Q: Which surface of the target does the binder cover? The target is a thioredoxin domain-containing protein from Streptomycetaceae, possibly just one domain of it, and the binder is a nanobody.

Target: MAAVGVHHPKEDAEFDFVLAHVGGPVLAYFWGVWAAACKDLEPVVKDVAREYAGRVAVVRTDIVRCPAATKRYEVLGAPTFVLIRDGEAVATTTEATDGAGVRAFLDAHL

Starting nanobody: DVQLQESGGGLVQAGGSLRLSCAASGSISSFNVMGWWRQAPGKEREFVARILRDGSTDLADSVKGRFTISIDSAENTLALQMNRLKPEDTAVYYCFAYTRRFYWGQGTQVTVSS

Modelled complex:
């Protein structure tokens, strides 16, 4: 399996579709266009998606455009990372603001 | 703590217009983003429109060309101008704002009759 990359649902219907079809755990990255920390995370998330291919699917979720996902996973701000297994949040962090933080989060919970 | 209050909802015939307003307890210029979500009966909350501090806007595809979002700095209010309303636009409309976290109001009902 050589599929790599970050899923970019435009809205909640696409978010739900991606979760239903990727199989296995999902790292949902909730981001906001206004958040400077999210800008710094863009290359990090791309690298993580490549590095963890086959172990987790990365879904980049606009916190404003996907309000149902945002509410469902109790996300209050950006950036927020939620590890999802079978549709349920198994871990959440608002403290992962760089590559080391994101990798540590994944390594602790996968 | 941020308080938001929506107004301007009501019953309108298809093809009609409504203007929603959202009053904020703090200065609107302090928010990173403001906007509108809506929730129709039996459905999940969905995105309608948002405006950033720099004035840039984004709208859901279903309302583009019909709805306009704007800020009235003098009145410290957010507005949603809704034109060419359709029955599918019937929902409770919630004003939201973000500064470090989301805040939203209690909502205002918009009902579009065919």
């Amino acid at each position: 399996m050589a599929a790599v990359g970050v899923h970019h649902p435009k809205e909640d219907a696409e978010f739900d579709f991606v979760l239903a079809h990727v199989g296995g755990p999902v790292l949902a990255y909730f981001w906001g266009v206004w958040a400077a920390a999210c800008k710094d995370l863009e290359p990090v998330v791309k690298d993580v998606a490549r590095e963890y291919a086959g172990r987790v699917a990365v879904v980049r979720t606009d916190i404003v455009r996907c309000p149902a996902a945002t509410k469902r996973y109790e996300v209050l701000g950006a950036p927020t990372f939620v590890l999802i297994r079978d549709g349920e949040a198994v871990a959440t962090t608002t403290e992962a603001t760089d590559g080391a933080g994101v990798r540590a989060f994944l390594d602790a919970h996968l | 703590d941020v308080q938001l209050q929506e107004s301007g909802g009501g019953l309108v015939q298809a093809g009609g217009s409504l203007r929603l307003s959202c009053a904020a307890s703090g200065s609107i210029s302090s928010f990173n983003v403001m906007g509108w979500w809506r929730q129709a009966p039996g459905k999940e909350r969905e995105f309608v429109a948002r405006i950033l501090r720099d004035g840039s806007t984004d709208l859901a595809d279903s309302v583009k060309g019909r709805f306009t979002i704007s800020i009235d700095s003098a009145e410290n209010t957010l507005a949603l101008q809704m034109n060419r309303l359709k029955p599918e636009d019937t929902a409770v409309y919630y004003c939201f704002a973000y500064t470090r976290r989301f805040y939203w109001g209690q909502g205002t009902q918009v009902t579009v009759s065919s």

A: It covers a helical stretch including the target's Ile63, Val64, Arg65 and Pro67, and the loops carrying Val33, Trp34 and Leu76. Numbering runs sequentially along each chain, without an antibody scheme. Every structure, gain, loss and tie here is a computational estimate, not a measurement. Each step changes the baseline, the best design so far.

Q: The first change is arginine 50 to serine, in the binder's CDR2, where the arginine rests against the target's Val64. My colleague expects weaker binding. Do you agree?

A: No, predicted binding is stronger, and Ser50 joins the baseline. Serine only grazes Val64, so the gain probably comes from removing a long, charged side chain from beside a hydrophobic one.

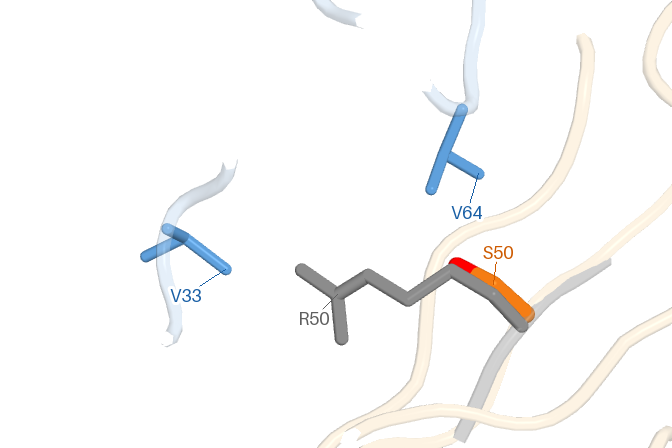
Arginine 50 to serine near Val33 and Val64, with the old side chain gray, the new one orange and target residues blue. These views use one predicted model apiece and draw its polar contacts as dashes; only those that persist from model to model count as bonds in the text.

Q: The binder's Ser56, in CDR2, has no lasting target contact. If serine 56 to isoleucine were the only difference, would predicted binding stay the same?

A: Yes, about the same, so serine stays. Isoleucine finds no lasting contact either.

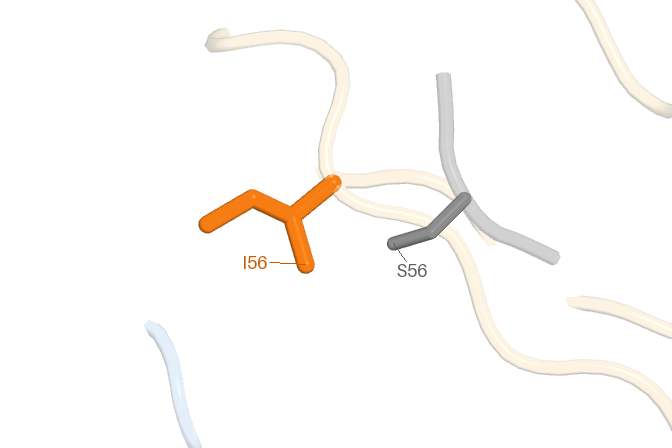
Serine 56 to isoleucine, with no target residue close enough to draw.

Q: In CDR3, Tyr98 lies against the target's Trp34 and Gly77 and hydrogen-bonds to the backbone of Ala78. Claim: tyrosine 98 to phenylalanine leaves predicted binding about equal. True or false?

A: False; the variant is predicted to bind better, and Phe98 is carried forward. The hydrogen bond goes, and the ring now sits among the target's Trp34, Ile63, Thr70 and Leu76. Losing the hydroxyl likely lets it settle into this largely nonpolar pocket.

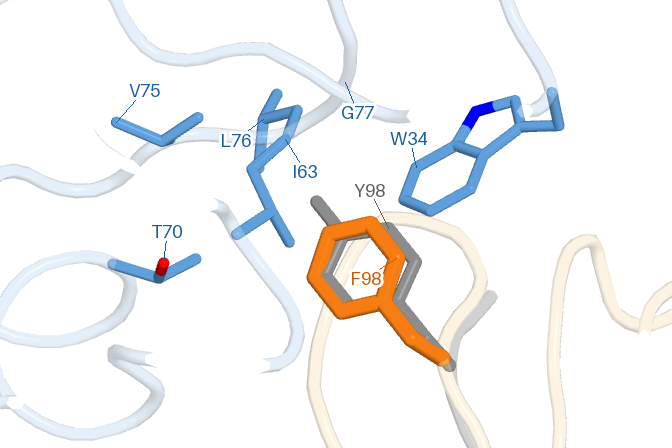
Tyrosine 98 to phenylalanine among Trp34, Ile63, Thr70 and Leu76, with the old binder laid onto the new pose.

Q: Phe102, also in CDR3, now contacts the target's Ile63, Pro67 and Thr70. Would phenylalanine 102 to tryptophan alter predicted binding?

A: Yes, it comes out far weaker, so phenylalanine stays. Tryptophan keeps Ile63 and Pro67 but trades Thr70 for Val64, suggesting that the larger ring cannot sit the same way.

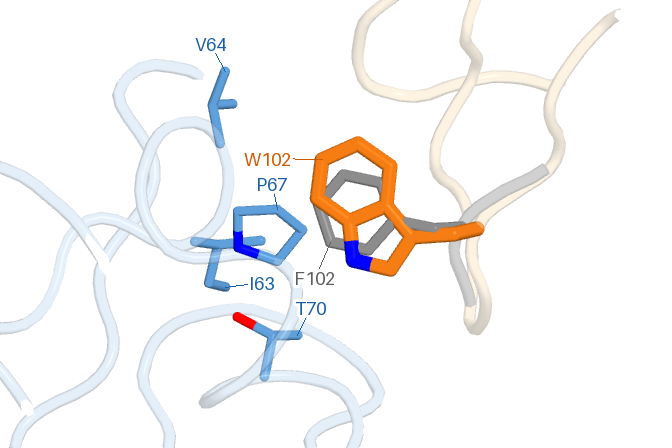
Phenylalanine 102 to tryptophan beside Ile63, Val64, Pro67 and Thr70.

Q: Asn32, in CDR1, leans on the target's Trp34. Is my colleague right to expect poorer binding from asparagine 32 to phenylalanine?

A: No, predicted binding is comparable, and the baseline stands. Phenylalanine also meets Trp34, but pairing the aromatic rings brings no evident benefit.

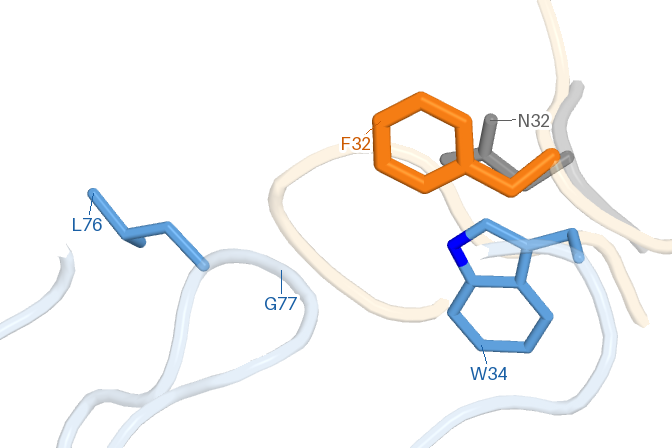
Asparagine 32 to phenylalanine near Trp34, Leu76 and Gly77.

Q: The binder's Ser50 just brushes the target's Val64. With serine 50 to lysine alone, would predicted binding hold steady?

A: No, it would fall sharply, so serine remains. Lysine contacts Val64 and forms a salt bridge with the target's Asp62, but the pose shifts. The binder's framework gains contacts with the target's Val64, Pro67 and Ala68, while its Val33 loses Val64, Trp37 loses Arg65 and Leu52 loses Trp34. Accommodating the long chain seems to cost more than the salt bridge returns.

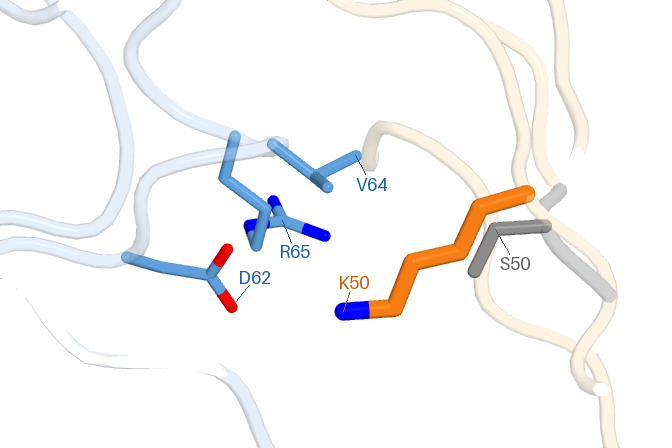
Serine 50 to lysine beside Asp62, Val64 and Arg65.

Q: Asp58, in CDR2, forms a salt bridge with the target's Arg65. True or false: aspartate 58 to glycine is predicted to bind about as well as the baseline?

A: False; it is predicted to bind worse, and aspartate is kept. Glycine makes no stable contact, so the lost charge pair is the likely cause.

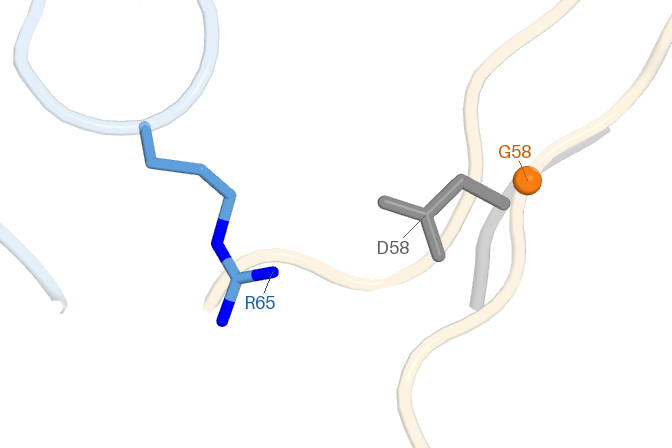
Aspartate 58 to glycine near Arg65.

Q: Next door, Leu59 scarcely reaches the target's Arg65. Would leucine 59 to isoleucine make any predicted difference?

A: No, essentially none, and leucine stays. Isoleucine has no persistent target contact, so this side chain appears peripheral.

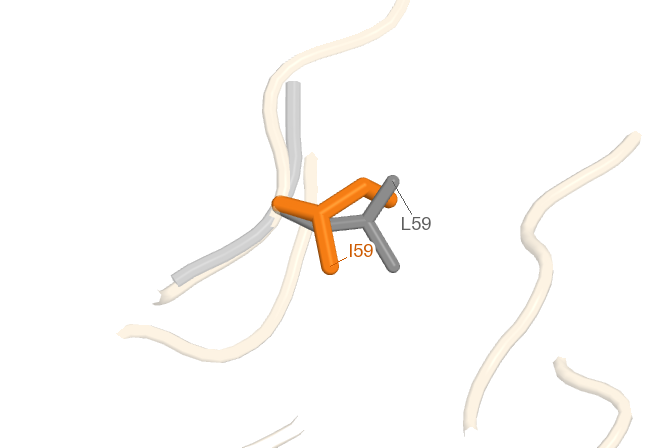
Leucine 59 to isoleucine, with no target residue within drawing range.

Q: Back at Asn32, against the target's Trp34, my colleague thinks asparagine 32 to serine weakens predicted binding. What is your opinion?

A: The two are predicted to bind comparably, so asparagine stays. Serine still touches Trp34, and a small side chain apparently suffices.

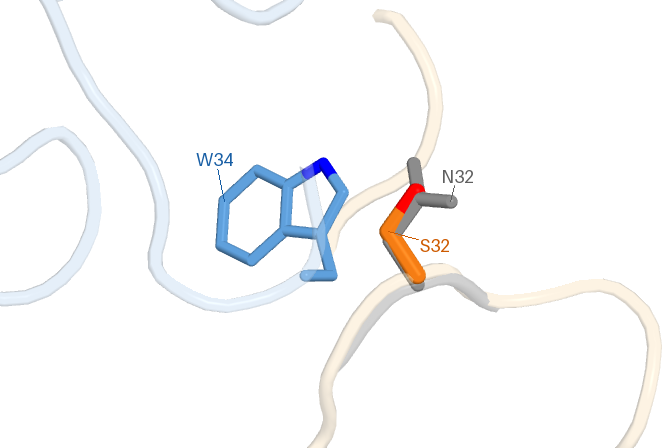
Asparagine 32 to serine beside Trp34.

Q: Leu52, in CDR2, sits against the target's Val33 and Trp34. If only leucine 52 to serine were changed, would predicted binding remain the same?

A: No, it would increase, and Ser52 enters the baseline. Serine hardly meets either residue, and the binder's Asp58 ends up near the target's like-charged Asp62. These contacts do not explain the gain, though less bulk may ease crowding against the loop.

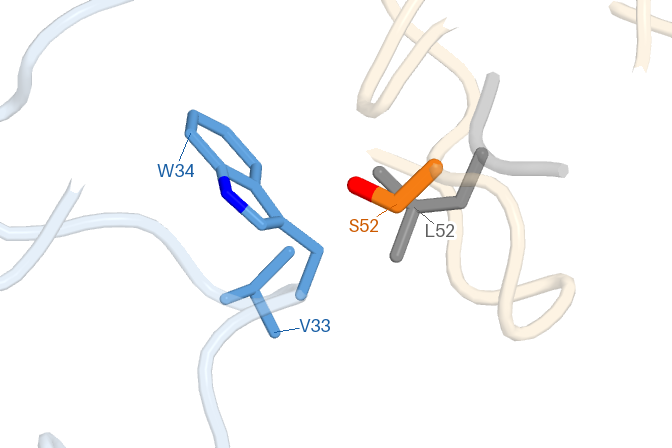
Leucine 52 to serine near Val33 and Trp34.

Q: Asn32 still contacts the target's Trp34. Claim: asparagine 32 to tyrosine and the baseline have about equal predicted binding. Is that true?

A: True, and the baseline is unchanged. Tyrosine lies against Trp34 as asparagine, phenylalanine and serine do, so the position seems indifferent to size and polarity.

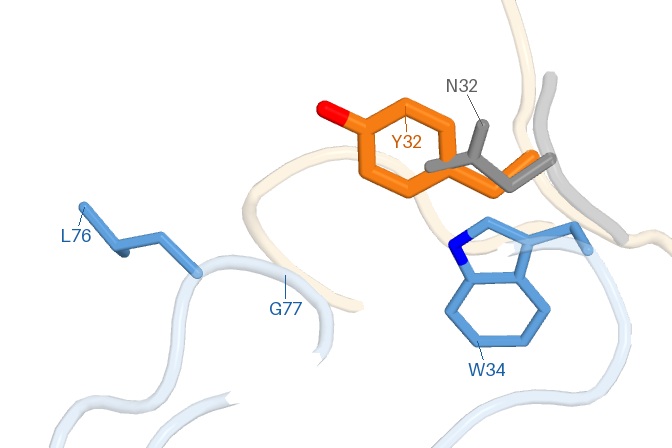
Asparagine 32 to tyrosine near Trp34, Leu76 and Gly77.

Q: With Ser52 in place, Phe102 still meets the target's Ile63, Pro67 and Thr70. Would phenylalanine 102 to tryptophan affect predicted binding in this setting?

A: Yes, it is weaker, though by less than before, and phenylalanine is retained. Tryptophan again touches Ile63, Val64 and Pro67 and misses Thr70, consistent with an oversized ring.

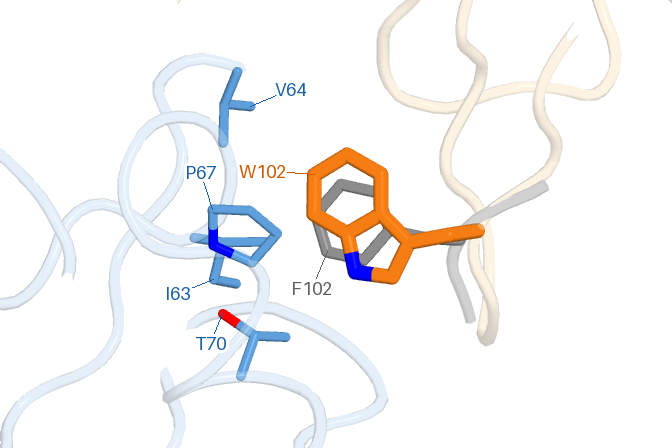
Phenylalanine 102 to tryptophan in the Ser52 design, beside Ile63, Val64, Pro67 and Thr70.

Q: Arg100, in CDR3, makes a backbone-to-backbone hydrogen bond with the target's Leu76. Does arginine 100 to isoleucine bind more poorly, as my colleague expects?

A: Yes, predicted binding is far poorer, so arginine stays. The hydrogen bond disappears, and isoleucine only skims the target's Val75 and Leu76. A side chain branched close to the backbone may disturb the loop shape that this bond needs.

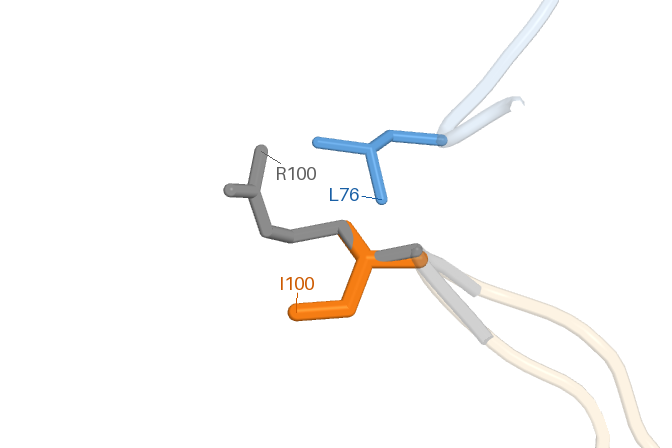
Arginine 100 to isoleucine beside Leu76.

Q: Phe98 sits among the target's Trp34, Ile63, Thr70 and Leu76. Would predicted binding be the same with phenylalanine 98 to histidine as the sole change?

A: No, it would drop steeply, and Phe98 remains. Histidine keeps only Ile63, and the binder's Arg100 loses its backbone bond to Leu76. A smaller, more polar ring probably fills the pocket too poorly to hold CDR3 in place.

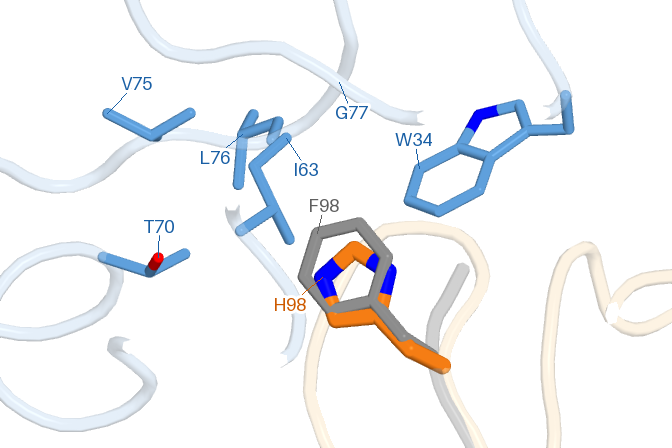
Phenylalanine 98 to histidine among Trp34, Ile63, Thr70 and Leu76.

Q: Ser56 now lightly touches the target's Val33. True or false: serine 56 to threonine leaves predicted binding about level?

A: True, so serine is kept. Threonine makes fuller contact with Val33, but that seems to count for little at the edge of the interface.

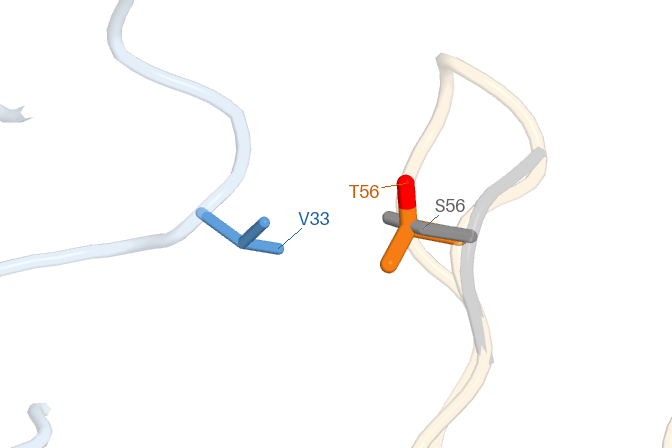
Serine 56 to threonine beside Val33.

Q: Returning to Phe102, against the target's Ile63, Pro67 and Thr70, would phenylalanine 102 to leucine shift predicted binding?

A: Yes, it becomes much weaker, and the baseline holds. Leucine keeps Pro67 and Thr70 but loses Ile63, and the backbone bond between the binder's Arg100 and the target's Leu76 goes too. Hydrophobicity alone seems insufficient without the ring's reach and flat shape.

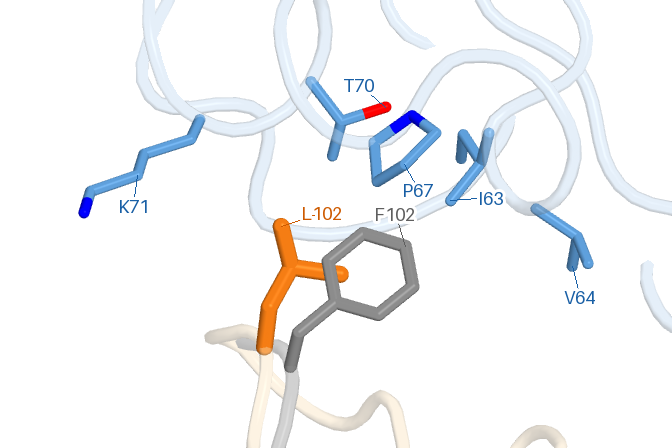
Phenylalanine 102 to leucine near Ile63, Pro67 and Thr70.

Q: Consider Phe98 again, in its pocket of Trp34, Ile63, Thr70 and Leu76. My colleague predicts poorer binding for phenylalanine 98 to serine. Is that so?

A: Yes, far poorer in the prediction, so phenylalanine stays. No reliable bound arrangement emerges, so contacts cannot be assigned. Serine presumably leaves the pocket empty.

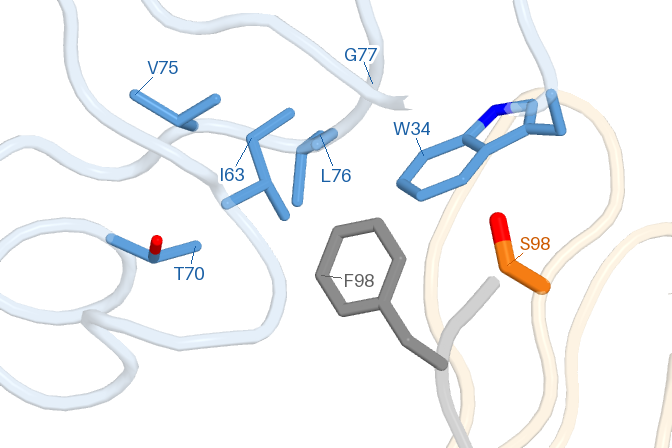
Phenylalanine 98 to serine, with Trp34, Ile63, Thr70 and Leu76 shown.

Q: If phenylalanine 102 to tyrosine were the only change, at the ring touching the target's Ile63, Pro67 and Thr70, would predicted binding stay put?

A: Yes, roughly, and Phe102 is retained. Tyrosine preserves those contacts and adds a hydrogen bond to the backbone of Ile63. That bond may merely repay the cost of taking the hydroxyl out of water.

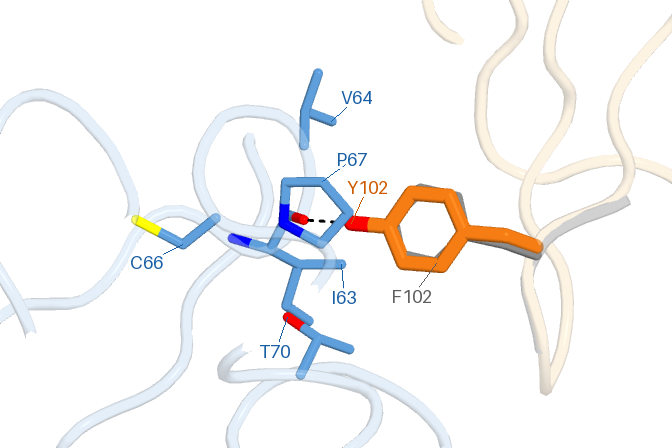
Phenylalanine 102 to tyrosine near Ile63, Pro67 and Thr70.

Q: Ser50 has only its faint contact with the target's Val64. Claim: serine 50 to tyrosine matches the baseline in predicted binding. True or false?

A: False; it is predicted to bind worse, so serine stays. Tyrosine contacts the target's Val33 and Val64 and hydrogen-bonds to Asp62, while Val64 loses the binder's Phe47 and gains Phe102. As with arginine and lysine, bulk here seems to disturb the fit despite extra contacts.

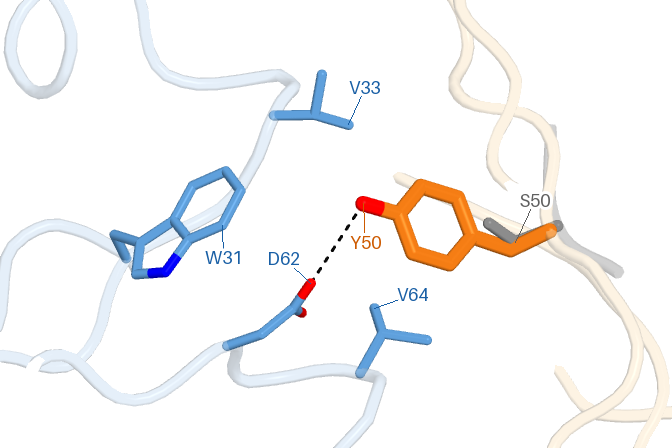
Serine 50 to tyrosine near Val33, Asp62 and Val64.

Q: Which design is best overall?

A: The one combining arginine 50 to serine, tyrosine 98 to phenylalanine and leucine 52 to serine. It is predicted to bind far better than the start, with a confidently modelled interface.

Final nanobody: DVQLQESGGGLVQAGGSLRLSCAASGSISSFNVMGWWRQAPGKEREFVASISRDGSTDLADSVKGRFTISIDSAENTLALQMNRLKPEDTAVYYCFAFTRRFYWGQGTQVTVSS

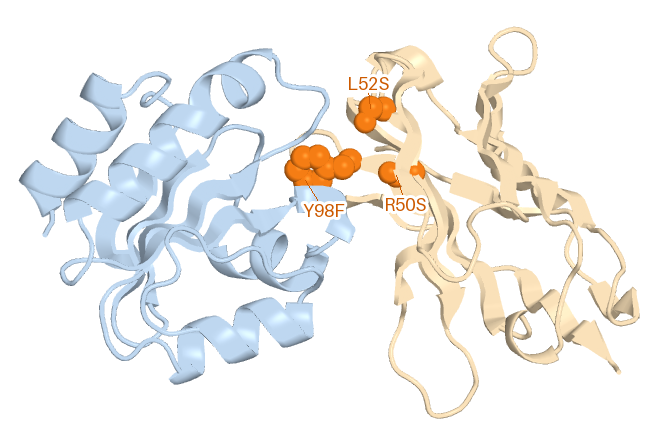
The final complex, with the target pale blue, the binder pale orange and side chains that differ from the start as orange spheres.

Q: What does this target want from a binder?

A: The predictions favor an interface anchored by CDR3. Binder position 98 does best with phenylalanine, amid the target's Trp34, Ile63, Thr70 and Leu76. Position 102 suits phenylalanine or tyrosine against Ile63, Pro67 and Thr70, and Arg100 supplies a backbone bond to Leu76.

In CDR2, they favor small serines at 50 and 52, and Asp58 opposite the target's Arg65. The binder's Val33, Trp37, Phe47 and Phe96 also contact the stretch from Val64 to Pro67, though their importance is untested. Positions 32, 56 and 59 tolerate the changes tried.

The predictions argue against long or bulky side chains at 50, even those adding a polar bond, and against smaller or more polar residues at 98. They also disfavor tryptophan or leucine at 102, isoleucine at 100 and removing the acidic side chain at 58.